Target, the YxiJ-like protein from Bacillales: MALSLGPGLLPACRKSIRRAFIRYMDERRWKMEAFDPEEFHHYWRSYVIFETELFDELPKSLRADAQFSSMLAQLINETVSGVMEEPPSEDLIAEIEWMQEKLDTQYQYACRSEATYVHSLLTGRLK

Starting minibinder: MKKKSSSSSSSNDELYEEVFRLVIKFLSGKIDIEEAKEKFEEKKEELAKNETIKKDIIRVLEWNADESGNPDYKELAKFIESL

All structures and effects on binding described here were computed, and none was measured in an experiment.

## Step 1: L27I+N64L+D66W

The L27I+N64L+D66W variant was predicted to bind far worse than the template, the best design so far, which here was the starting sequence. Binder L27 had rested against target H42 and hydrogen-bonded to it through the backbone. Binder N64 had also hydrogen-bonded to H42, while D66 lay against target A64. The variant could not be placed reliably on the target. Leucine cannot make asparagine's side-chain hydrogen bond, and tryptophan needs much more room than aspartate, but no single substitution could be blamed.

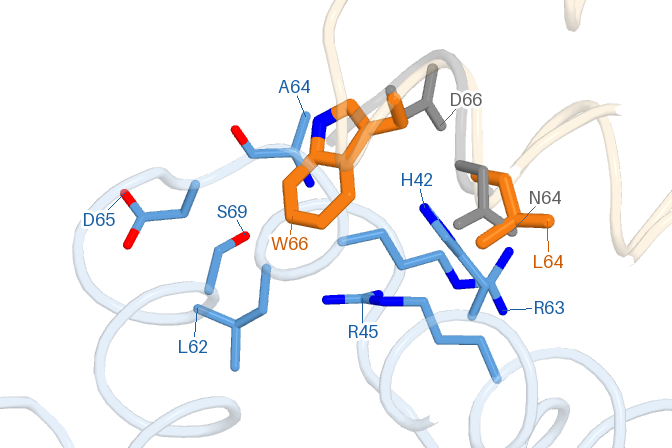
D66W and N64L overlaid on the earlier pose near target H42, R45 and A64, with old side chains gray, new ones orange and target residues blue. The close-ups each come from a single predicted structure, whose polar contacts are dashed; the text counts only contacts that most of the models share.

## Step 2: R59D

With R59D, predicted binding weakened sharply relative to the template. R59, in the binder's third helix, had lain against target I49 and F55 and formed a salt bridge with target D56. The variant had no dependable binding mode. Aspartate is short and shares the charge of target D56, which may have mattered in this template.

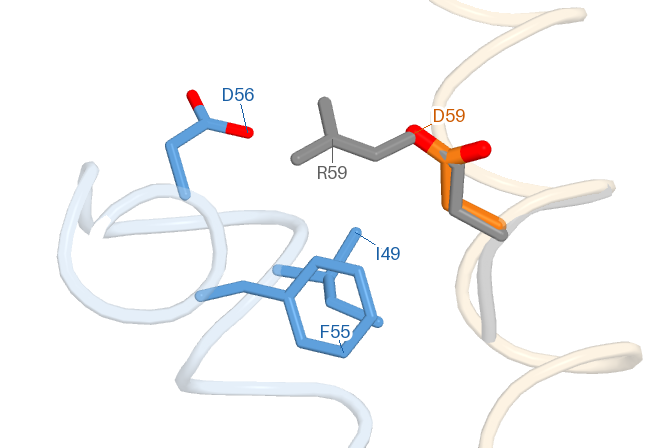
R59D overlaid on the earlier pose beside target I49, F55 and D56.

## Step 3: R59I

R59I yielded a binder expected to grip the target less firmly than the template. Isoleucine preserved the packing against target I49 and F55 but lost the salt bridge to target D56. In this background, a hydrophobic side chain apparently replaced only part of what arginine supplied.

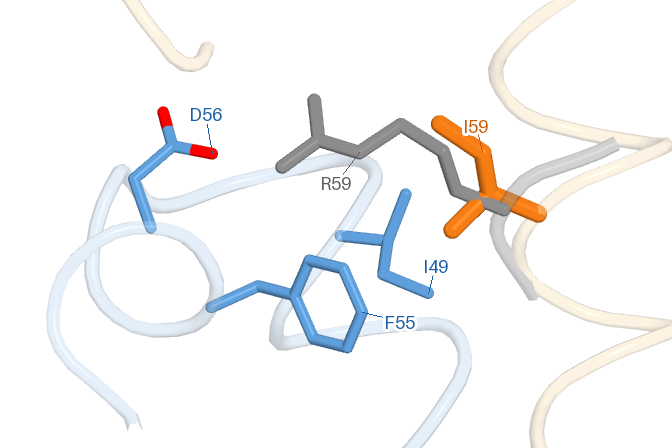
R59I with target I49, F55 and D56.

## Step 4: K3E+K4E+E17I

When K3E+K4E+E17I was evaluated, the modelled binding was much weaker than the template's. In the binder's N-terminal tail, K3 had only grazed target E51, and K4 had no consistent partner. E17, in the first helix, had formed a salt bridge with target R23 while sitting near the like-charged target E27. No reliable complex emerged. Losing that bridge or bringing acidic residues near target E51 could have hurt, but these effects were not separated.

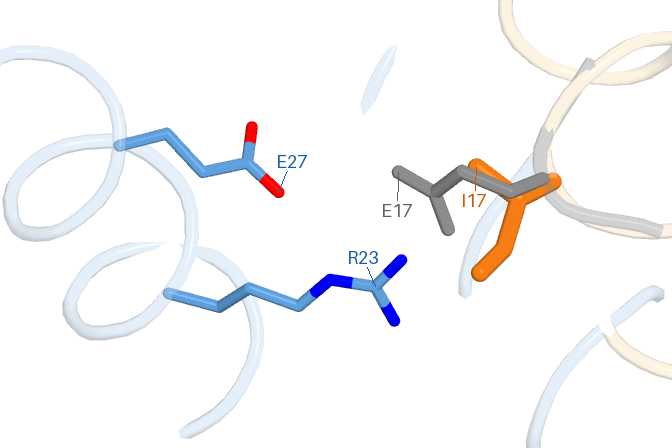
E17I overlaid on the earlier pose near target R23 and E27.

## Step 5: K30F

On substituting K30F, predicted binding went down steeply. K30, in the loop after the binder's first helix, had formed a salt bridge with target E39. The variant's position on the target was uncertain. An uncharged aromatic ring is a poor partner for a carboxylate, so this site probably suited a positive side chain.

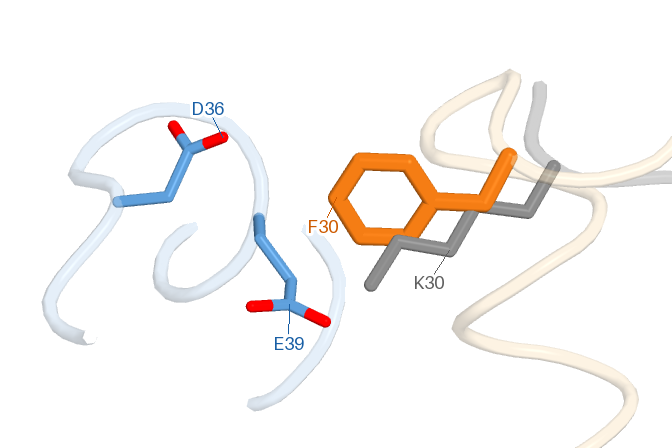
K30F with target D36 and E39.

## Step 6: Y16F+I24S+K30R

Given Y16F+I24S+K30R, the variant was expected to fall far short of the template in binding. Binder Y16 had packed against target F50 and hydrogen-bonded to its backbone, I24 had leaned on target Y43, and K30 had paired with target E39. No trustworthy arrangement was found. Arginine retained the charge, but phenylalanine lacked tyrosine's hydroxyl and serine offered little hydrophobic surface. Those losses were plausible causes, though neither was tested alone.

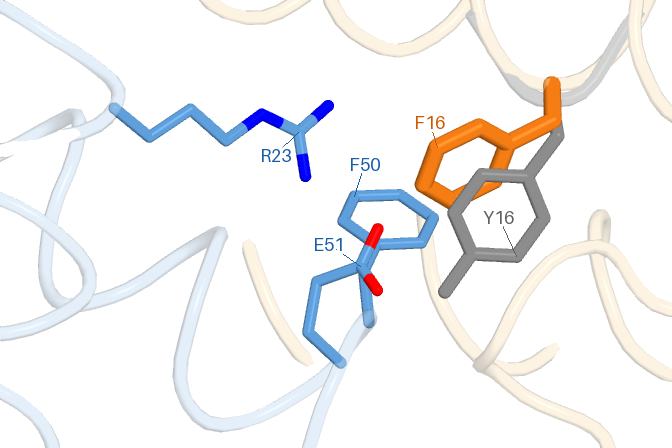
Y16F with target R23, F50 and E51.

## Step 7: E67K

The E67K variant was predicted to bind the target much worse. E67, in the binder's third helix, had packed against target R45 and S69, forming a salt bridge with the first and a hydrogen bond with the second. The variant lacked a convincing docked position. Reversing the charge probably turned attraction to target R45 into repulsion.

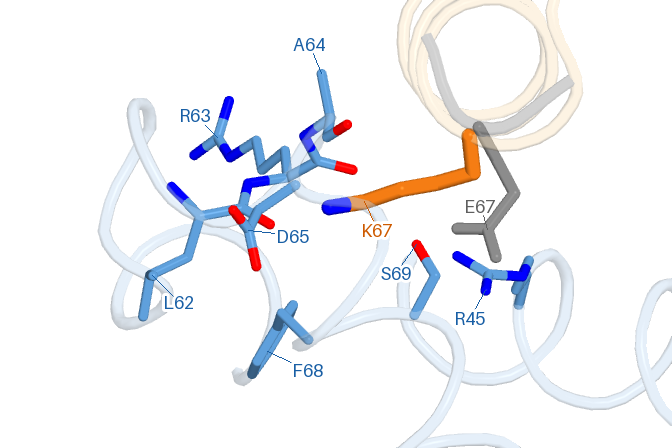
E67K overlaid on the earlier pose near target R45, R63 and S69.

## Step 8: M1N+K3V+I24V

With M1N+K3V+I24V, predicted binding improved relative to the template. Binder N1 brushed target E51 as methionine had, while V3 lost lysine's faint contact with it. V24 still packed against target Y43, so a slightly smaller hydrophobic side chain could serve there. Elsewhere, binder D66 left target A64. These contacts did not explain the gain, and no substitution could be credited individually. All three were carried forward into the new template.

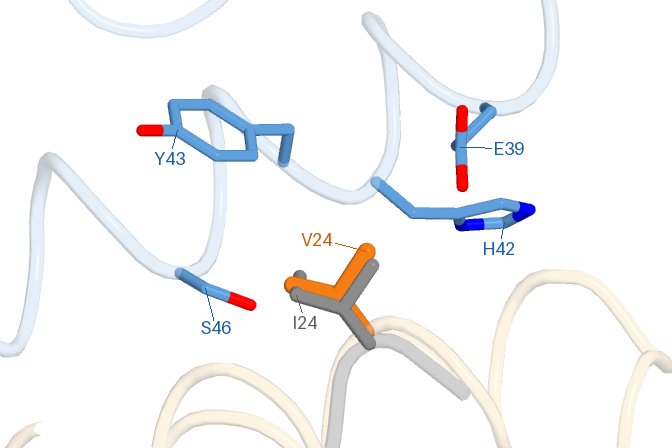
I24V with target E39, H42, Y43 and S46.

## Step 9: V60Q

V60Q yielded a binder expected to grip far less firmly than the template. V60, in the binder's third helix, had nestled against target S46, I49 and F50. The variant could not be docked with confidence. Glutamine is longer and polar, and probably fitted poorly against this close, largely hydrophobic surface.

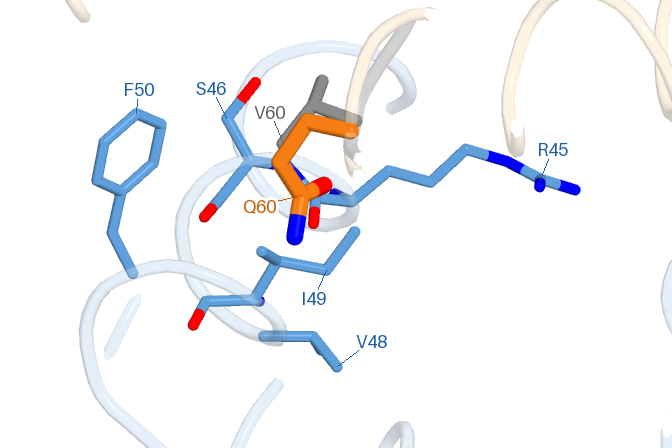
V60Q overlaid on the earlier pose near target S46, I49 and F50.

## Step 10: R21H

On evaluation, R21H was predicted to bind more strongly than the template. R21, in the binder's first helix, had formed a salt bridge with target E27 in the starting design, but had no stable partner in the current template. Histidine made a hydrogen bond to target E27. Its shorter, less flexible side chain may have held that contact more readily. R21H joined the template.

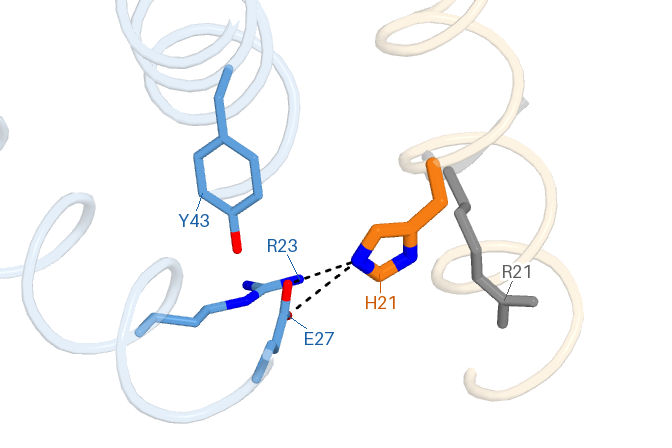
R21H with target R23, E27 and Y43.

## Step 11: S28H+I57V+E67K

For S28H+I57V+E67K, computed binding dropped a long way. Binder S28 had touched target E39, I57 had packed against target F50, and E67 had engaged target R45 and S69. No well-defined complex was obtained. E67K had been very unfavorable alone in an earlier template, making it the likeliest cause and leaving the other two substitutions unresolved.

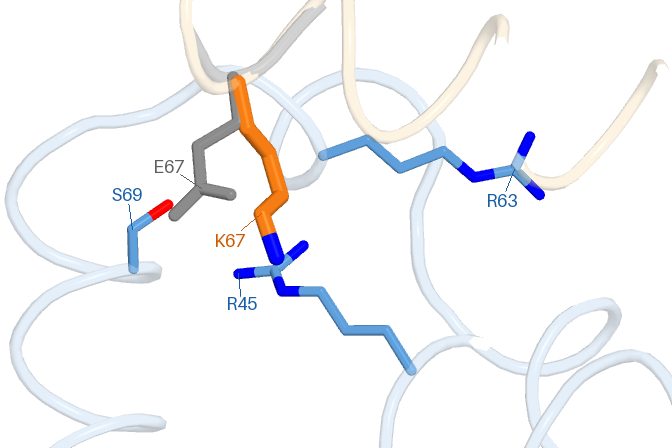
E67K overlaid on the earlier pose beside target R45, R63 and S69.

## Step 12: N64E

Given N64E, the variant was expected to surpass the template in binding. Like asparagine, glutamate at this third-helix position hydrogen-bonded to target H42. It also packed against target H42 and R45 and formed a salt bridge with R45. Its extra length and negative charge probably let it serve both partners.

The neighboring contacts shifted too. Binder E67 gave up target R45 and S69, while binder D66 packed against target K60 and gained salt bridges to target K60 and R63. The benefit may therefore have reflected a wider rearrangement of charge pairs. N64E was kept in the template.

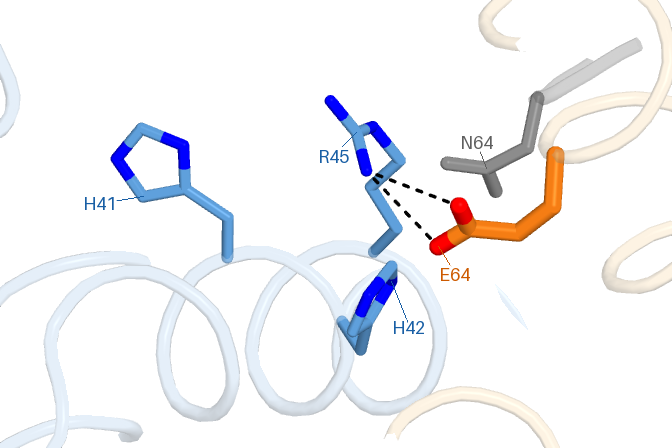
N64E with target H41, H42 and R45.

## Step 13: H21M+V23L+V60Y

The H21M+V23L+V60Y variant was predicted to bind far worse. Binder H21 had packed against and hydrogen-bonded to target E27, V23 had skimmed target S46 and F50, and V60 had sat against target S46, I49 and F50. The variant's placement was unreliable. Methionine would give up the hydrogen bond, and tyrosine might crowd the site that valine filled. Crowding would agree with the V60Q result, but it was not isolated here.

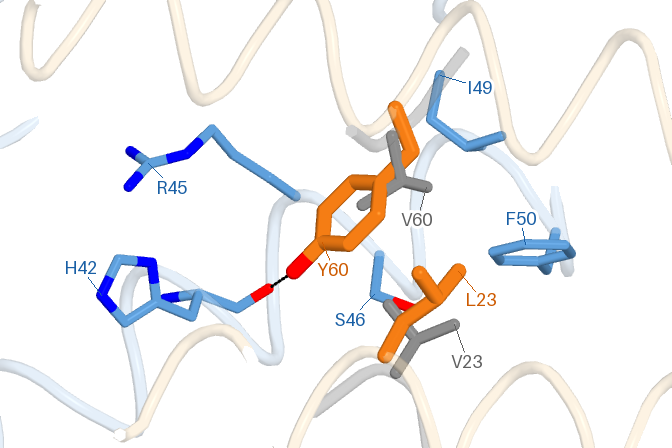
V60Y and V23L with target H42, R45, S46, I49 and F50.

## Step 14: R59D

With R59D, predicted binding was essentially unchanged relative to the template. Aspartate still touched target I49 but lost target F55 and the salt bridge to target D56. Binder D66 moved from target K60 and R63 to target A64, while binder S28 and I57 regained contact with target E39 and F50, respectively.

The same substitution had carried a large predicted penalty in step 2. Contacts elsewhere may now have compensated, suggesting that the value of R59 depended on the rest of the binder. The template retained arginine.

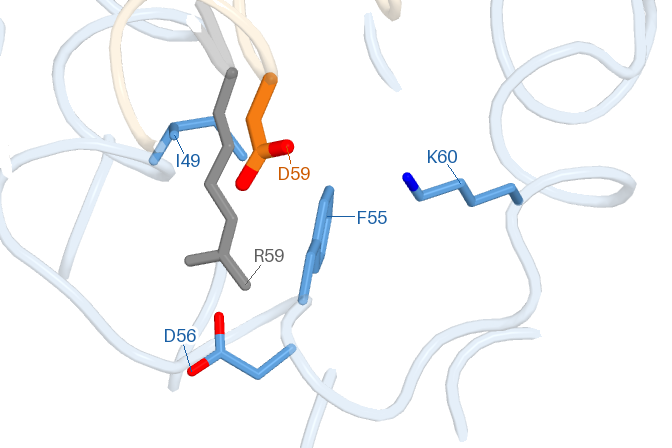
R59D with target I49, F55, D56 and K60.

## Step 15: W63F

W63F yielded a binder expected to hold the target much less firmly than the template. W63, in the binder's third helix, had packed against target W44, R45, V48, I49, F55 and R63. Phenylalanine reached only target R45, I49 and F55. Binder V19 also lost target F50, and binder D66 lost target K60. New hydrogen bonds, from binder K4 to the backbone of target I49 and from binder Y16 to target R23 and E51, evidently did not compensate. The smaller ring probably left the pocket underfilled.

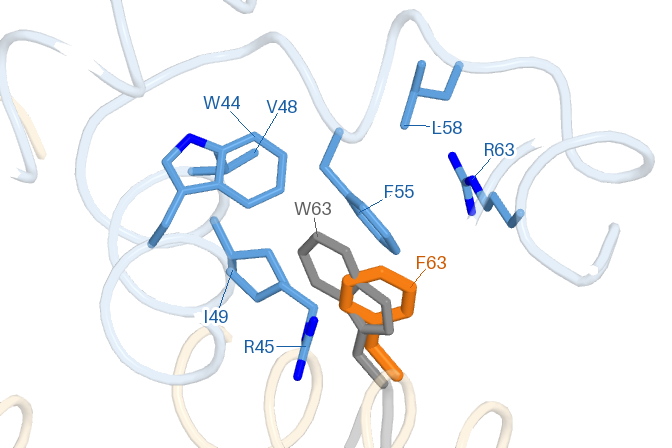
W63F with target W44, R45, V48, I49, F55, L58 and R63.

## Step 16: E38K

When E38K was evaluated, the modelled binding was about as strong as the template's. Neither glutamate nor lysine at this position in the binder's second helix made lasting contact with the target, which probably explained why the charge reversal mattered so little. The template stayed as it was.

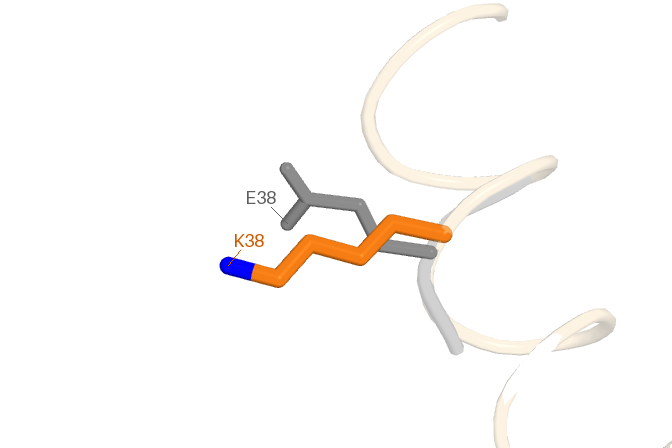
E38K, with no target residue close enough to be drawn.

## The final design and the target's preferences

The best design was the step 12 variant, carrying M1N+K3V+R21H+I24V+N64E. It had a confidently modelled interface and was predicted to bind far better than the starting minibinder.

Final sequence: NKVKSSSSSSSNDELYEEVFHLVVKFLSGKIDIEEAKEKFEEKKEELAKNETIKKDIIRVLEWEADESGNPDYKELAKFIESL

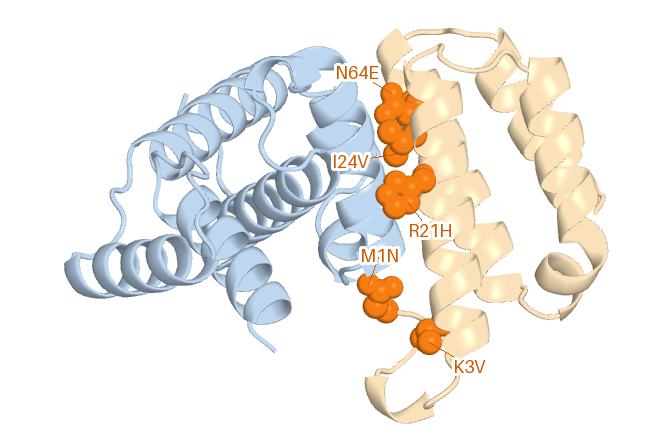
The final complex, with the target pale blue, the binder pale orange and side chains that differ from the start as orange spheres.

The predictions favored a hydrophobic center built from the binder's first and third helices. It called for a large tryptophan at position 63, in the pocket lined by target W44, V48, I49 and F55, and a compact valine at 60 against target S46, I49 and F50. Binder Y16, V19, F20 and V24 covered the target's Y43, Y47 and F50 patch, and L27 met target H42, although their individual contributions were not established.

Around that center, the predictions favored matched polar partners: binder H21 for target E27, K30 for target E39, and E64 for target H42 and R45. Binder R59 and D66 added salt bridges, but these appeared dispensable in the final background. The changes to avoid, by these predictions, were a smaller ring at binder position 63, a longer polar or bulky residue at 60, an aromatic in place of K30, and a positive charge at 67 near target R45.